Student: The target is a HipA-like protein from Saprospira grandis: MRKATVLFKGEEAADIWQEKDGSFGFRYRDAWFADPLRPSIIFRMPKSQQEYRSEHLFAYFFSILPEGGFRKRLCRDLKIDEDDDFGLLLRLAVEDATGAITLKDVEDV

The starting nanobody is: EVQLVESGGGLVQAGESLRLSCAASGSSVSFGNAGWYRQPPGKQREGVAAIFIAFLIMYAESVKGRFAISKANAKNTVYLQMNSLRPEDTAVYYCKVTADGRDYWGQGTQVTVSS

Backbone model:
Amino acid sequence: MRKATVLFKGEEAADIWQEKDGSFGFRYRDAWFADPLRPSIIFRMPKSQQEYRSEHLFAYFFSILPEGGFRKRLCRDLKIDEDDDFGLLLRLAVEDATGAITLKDVEDV
Amino acid sequence: EVQLVESGGGLVQAGESLRLSCAASGSSVSFGNAGWYRQPPGKQREGVAAIFIAFLIMYAESVKGRFAISKANAKNTVYLQMNSLRPEDTAVYYCKVTADGRDYWGQGTQVTVSS
Repeated sequence: MRKATVLFKGEEAADIWQEKDGSFGFRYRDAWFADPLRPSIIFRMPKSQQEYRSEHLFAYFFSILPEGGFRKRLCRDLKIDEDDDFGLLLRLAVEDATGAITLKDVEDV
Repeated sequence: EVQLVESGGGLVQAGESLRLSCAASGSSVSFGNAGWYRQPPGKQREGVAAIFIAFLIMYAESVKGRFAISKANAKNTVYLQMNSLRPEDTAVYYCKVTADGRDYWGQGTQVTVSS
């Protein structure tokens, strides 16, 4: 299982992970979920539901990854399987922790 | 909703420079990724330069060392500085940004490089 904490503007808002079977989870932290003043940090995964599951990487996270020739070259240079969306996401997020949504505390359990 | 306005295209001679601008407007304009793509006549659209996840900058091999992408966060504007232009750089250039899980494209600006 590979796992990371999702930060919104530097605050811990959610967890994202990949199960051993390759499926994905996203869960708002309890404090973030319960606080009505804290926003849904991702438009298509609102706080109307605390936890989301998918066979594929959630669209928001997939959409911020490089694509096409850029992706092919980057994955070659980083020695990441081009089809490993989550591995690429974790590598990029750990190296460049700026912007509204960032990842930290990357674990490979 | 994000709207993109591209400018800076035109007709130039080989060896000259152009600077493209892409100004983004809308309520919450905090980009994930930003980039420039081009479609040469009769060819598929191809990536030229991009900024991914704040700091990662990538270029197509054919423009590396000649083109420079930059971003002015205070103006929500992405630039492409194109130096040492060649006839093969002739294309419609498109700005693309990713915001809130969606891709947005500009309308395109024509760049024509004559020999």

Tutor: Every structure and binding effect here is a computer prediction, not a measurement.

Student: Numbering each chain sequentially, what does D100S in the binder's CDR3 do?

Tutor: It is predicted to diminish binding. D100 rests against the target's F43, and with the shorter serine the nanobody cannot be placed reliably. The starting design remains the parent.

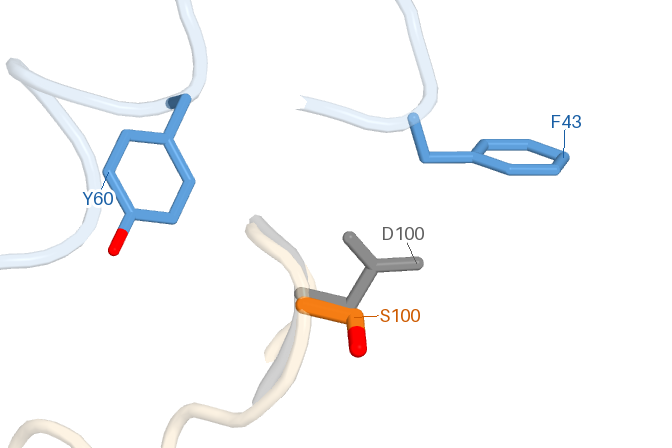
D100S overlaid on the parent's pose near target F43 and Y60, with the old side chain gray, the new one orange and target residues blue. The close-ups each come from a single predicted structure, whose polar contacts are dashed; only those that persist from model to model count as bonds in the text.

Student: What about G32T, in CDR1?

Tutor: The modelled interface improves. Glycine makes no steady contact, whereas threonine reaches the target's I64, probably covering exposed hydrophobic surface. Elsewhere, the binder's Y37 gains a hydrogen bond to target E67, and its D103 no longer sits close to that like charge. This mutant becomes the parent.

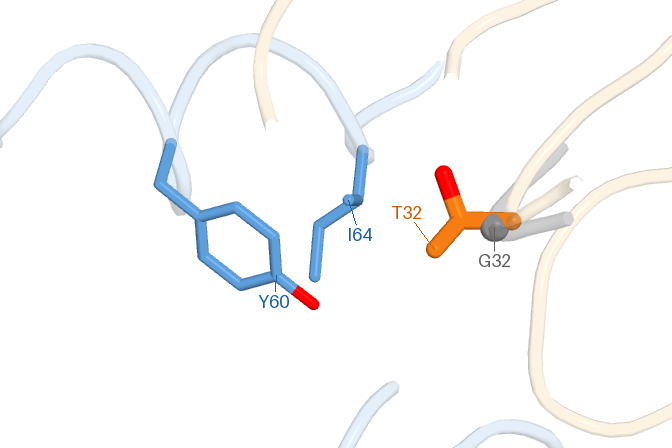
G32T with target Y60 and I64.

Student: How does I53P/T98P fare?

Tutor: It is predicted to diminish binding sharply, and no dependable pose emerges. In the parent, I53 of CDR2 lies against target I64 and L92, and T98 of CDR3 against target S63. Proline restricts the backbone and removes its amide hydrogen, so either mutation could distort a contact loop.

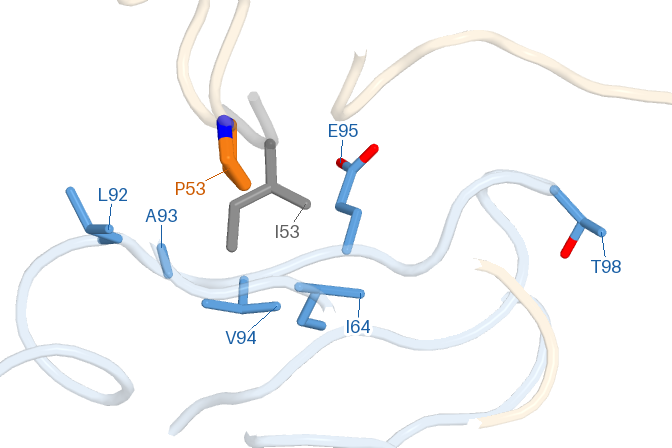
I53P with target I64, L92, A93, V94, E95 and T98.

Student: And F55L/G101R?

Tutor: The modelled interface deteriorates badly, leaving the binder's position uncertain. F55 in CDR2 only grazes target D96 and T98, while G101 in CDR3 brushes target A59, Y60 and S63. Losing such light contacts explains little. Arginine may be too large there, but this pair cannot separate the two effects.

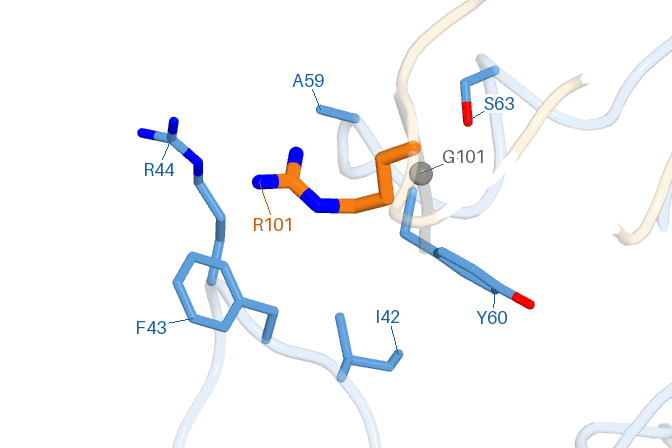
G101R with target I42, F43, R44, A59, Y60 and S63.

Student: What happens with F52W/D103G?

Tutor: This mutant is predicted to diminish binding. Tryptophan keeps the contacts of CDR2's F52 with target P66 and F70 and adds L65, and the binder's L56 reaches target L92. In CDR3, glycine gives up D103's faint touch on target S63. The added contacts don't explain the decline; a strained ring or a looser loop might.

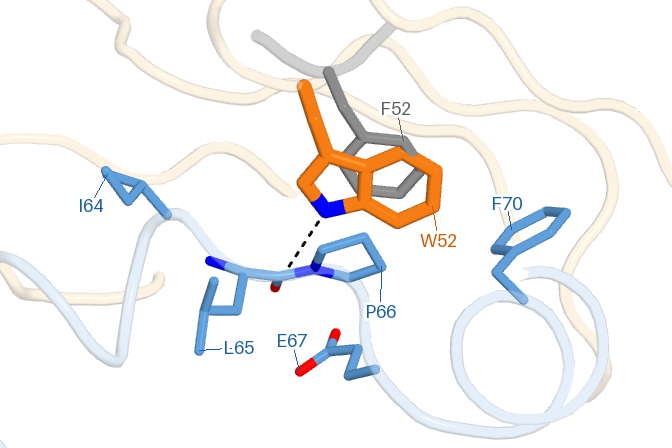
F52W with target I64, L65, P66, E67 and F70.

Student: What does D100F/G101N do to CDR3?

Tutor: The modelled interface deteriorates greatly, with no trustworthy placement. In this parent, D100 both touches target F43 and hydrogen-bonds to its backbone, a bond phenylalanine's side chain cannot make. Asparagine also adds bulk beside target A59, Y60 and S63. Either could be responsible.

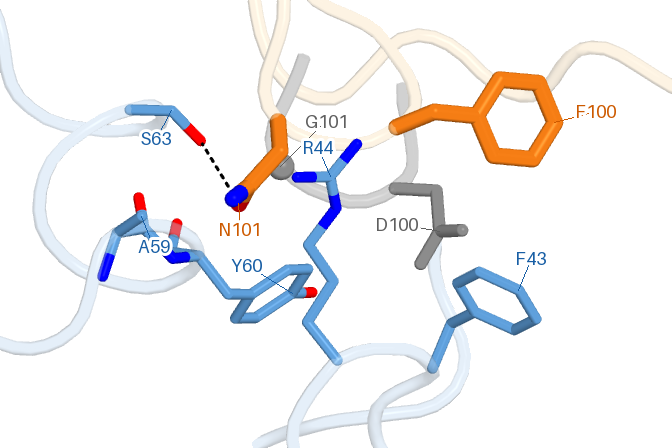
D100F/G101N with target F43, R44, A59, Y60 and S63.

Student: How about F52Y/I53E in CDR2?

Tutor: The pair is predicted to diminish binding severely, and the pose becomes unreliable. Both original residues meet hydrophobic parts of the target: F52 at P66 and F70, I53 at I64 and L92. Burying a hydroxyl or a charge without a partner is costly, which is a plausible explanation, though neither mutation is isolated.

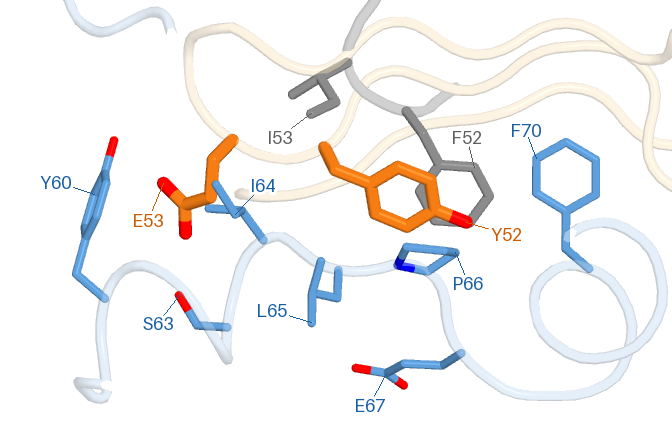
F52Y/I53E with target Y60, S63, I64, L65, P66, E67 and F70.

Student: What does D100S do now that the parent carries G32T?

Tutor: Again the modelled interface deteriorates. This time there is a pose to read: serine loses both the hydrogen bond and the packing with target F43, and merely skims target Y60. Aspartate's extra reach or its charge seems useful here.

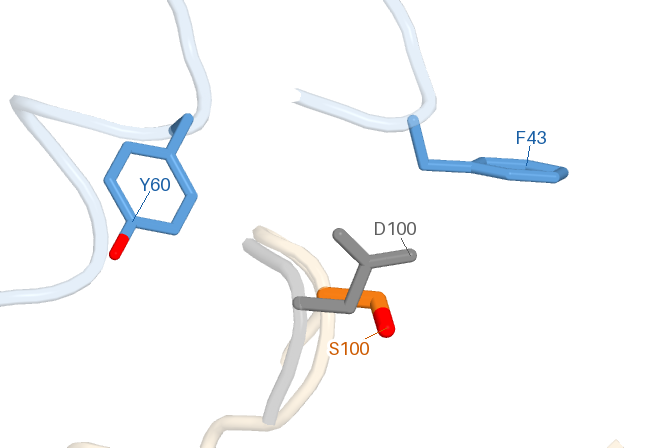
D100S with target F43 and Y60.

Student: And G101R by itself?

Tutor: Alone, it is predicted to diminish binding drastically, with no settled pose. It could therefore account for the F55L/G101R result, leaving the effect of F55L unknown. A long, positive side chain may crowd target A59, Y60 and S63, or be repelled by target R44.

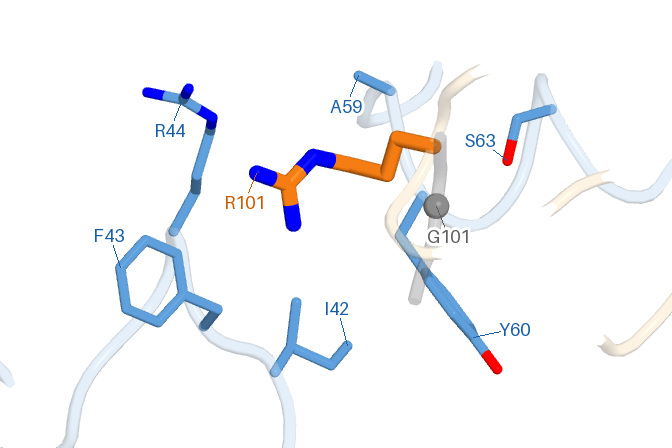
G101R with target I42, F43, R44, A59, Y60 and S63.

Student: What about Y59F, at the end of CDR2?

Tutor: Predicted binding is essentially unchanged, so the parent stays. This residue hydrogen-bonds to target R73 through its backbone, which phenylalanine does equally well. The binder's E61 loses its salt bridge to R73 at no evident cost.

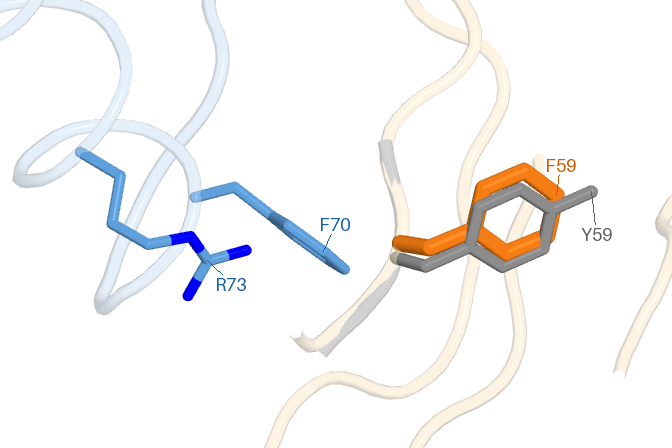
Y59F with target F70 and R73.

Student: How does N33D/F55N come out?

Tutor: The modelled interface deteriorates heavily, and the binder has no convincing placement. N33 in CDR1 sits against target I64 and hydrogen-bonds to the backbone of S63 and I64. Aspartate has a similar shape but cannot donate hydrogen bonds to backbone carbonyls, so it is a reasonable suspect. Still, F55N also removes the ring near target D96 and T98.

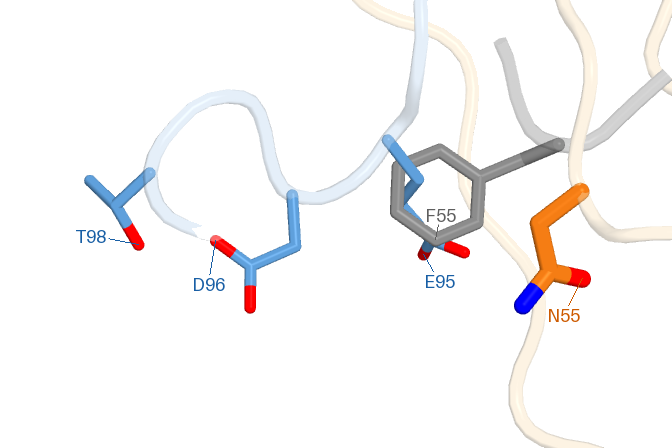
F55N with target E95, D96 and T98.

Student: What does G101D do?

Tutor: The modelled interface holds about level, and the mutation is not kept. Aspartate contacts target Y60 and R44, forming a salt bridge with the latter, and the binder's L56 reaches target L92. Meanwhile its D100 stops packing against target F43, so gains and losses may cancel. Evidently this position can take a side chain, and charge may partly explain why arginine differs.

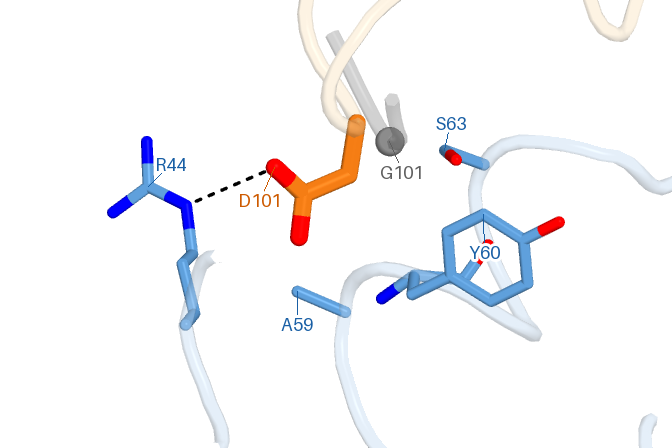
G101D with target R44, A59, Y60 and S63.

Student: And T32F?

Tutor: It is predicted to diminish binding greatly. Threonine fits against target I64, but with phenylalanine no credible pose is found. Given that threonine also outperforms glycine, I infer there is room for a small side chain but not an aromatic ring.

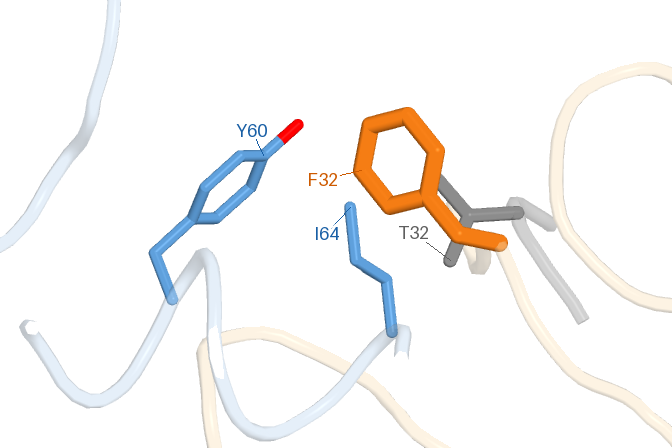
T32F with target Y60 and I64.

Student: What comes of I53M?

Tutor: This mutation is predicted to boost binding, giving a new parent. Methionine keeps isoleucine's contacts with target I64 and L92. The binder's L56 now meets L92 too, while its D100 loses packing against target F43. Those shifts also occur with G101D, without benefit, so the contacts don't fully explain the gain. A flexible, unbranched hydrophobic chain may simply fit better.

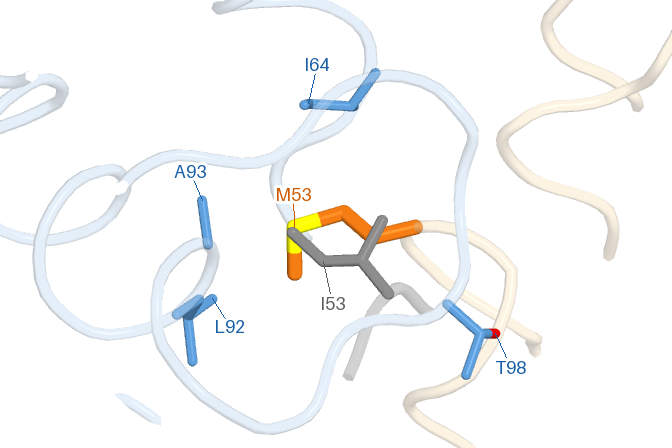
I53M with target I64, L92, A93 and T98.

Student: What about F55Y/G101A?

Tutor: The modelled interface improves, and both mutations carry forward. In this parent F55 lies against target A97; tyrosine keeps that contact and adds a hydrogen bond to the backbone of target L92, presumably through its hydroxyl. Alanine makes a firm contact with target A59, which glycine only brushes, and the binder's M53 gains target A93. Both mutations look helpful, but their shares are unknown.

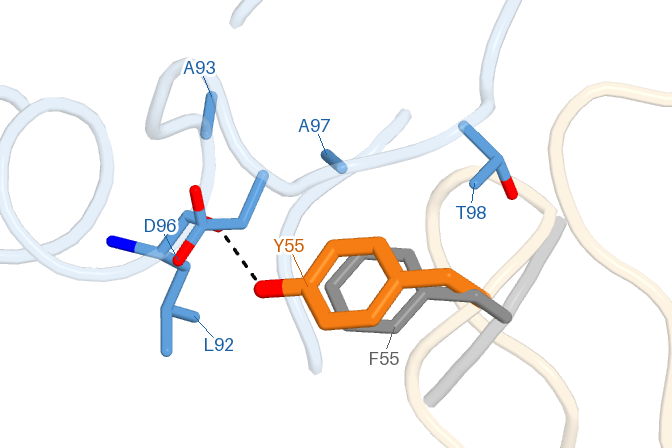
F55Y with target L92, A93, D96, A97 and T98.

Student: How does N33D/T98S fare?

Tutor: It is predicted to diminish binding steeply, leaving the pose unresolved. The binder's N33 bonds to the backbone of target S63 and I64 are again at stake, and serine removes a methyl group from the binder's T98, which leans on S63. Both mutants containing N33D fare poorly, which is suggestive, but neither isolates it.

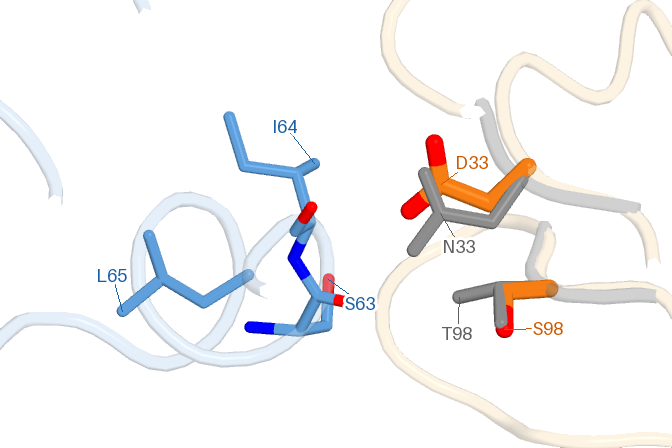
N33D/T98S overlaid on the parent's pose, with target S63, I64 and L65.

Student: And N33R?

Tutor: The modelled interface deteriorates sharply. Arginine hydrogen-bonds to the backbone of target F62, S63 and L65, lies against S63 and E67, and forms a salt bridge with E67. However, asparagine's contacts with I64 disappear. Around it, the binder's T32 and F52 gain contacts, but its L56 leaves target L92, its T98 leaves target S63, and its D103 approaches the like-charged E67. Accommodating the long side chain probably disturbs the surrounding fit more than the new bonds repay.

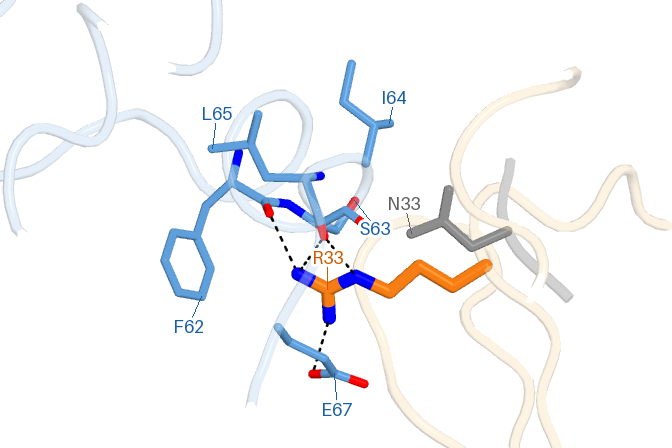
N33R with target F62, S63, I64, L65 and E67.

Student: Which design is best overall?

Tutor: The one carrying G32T/I53M/F55Y/G101A, which is predicted to bind far better than the start and has a confidently modelled interface.

Its sequence is: EVQLVESGGGLVQAGESLRLSCAASGSSVSFTNAGWYRQPPGKQREGVAAIFMAYLIMYAESVKGRFAISKANAKNTVYLQMNSLRPEDTAVYYCKVTADARDYWGQGTQVTVSS

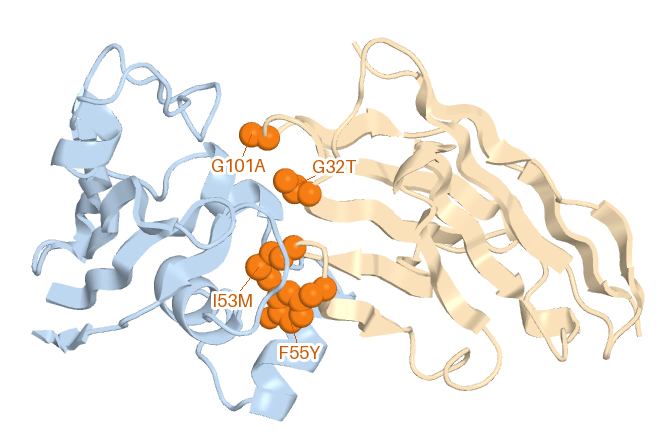
The final complex, with the target pale blue, the binder pale orange and the side chains that differ from the start as orange spheres.

Student: So what does this target want from a binder?

Tutor: The predictions favor close hydrophobic coverage, secured by hydrogen bonds to the target's backbone. Around target I64, that means a small threonine at binder position 32, a neutral asparagine at 33 bonding to the S63 and I64 backbone, and a flexible methionine at 53 that also reaches L92 and A93. Target F70 is covered by the binder's Y37, A50, F52 and M58, and target L92 also meets L56 and the hydrogen-bonding Y55.

In CDR3, the predictions favor aspartate over serine at 100, and the best design has a compact alanine at 101 and keeps T98 against target S63. Its K96 and Y37 pair with target E67, while its Y59 backbone and E61 engage target R73, although that salt bridge appears dispensable.

The clearest things to avoid are an aromatic ring at binder position 32 and arginine at 33 or 101. Aspartate at 33, proline at 53 or 98, glutamate at 53, and tryptophan or tyrosine at 52 are also suspect, though seen only in combinations. Throughout, the predictions favor side chains that fit the available space, and extra contacts alone are no guarantee of improvement.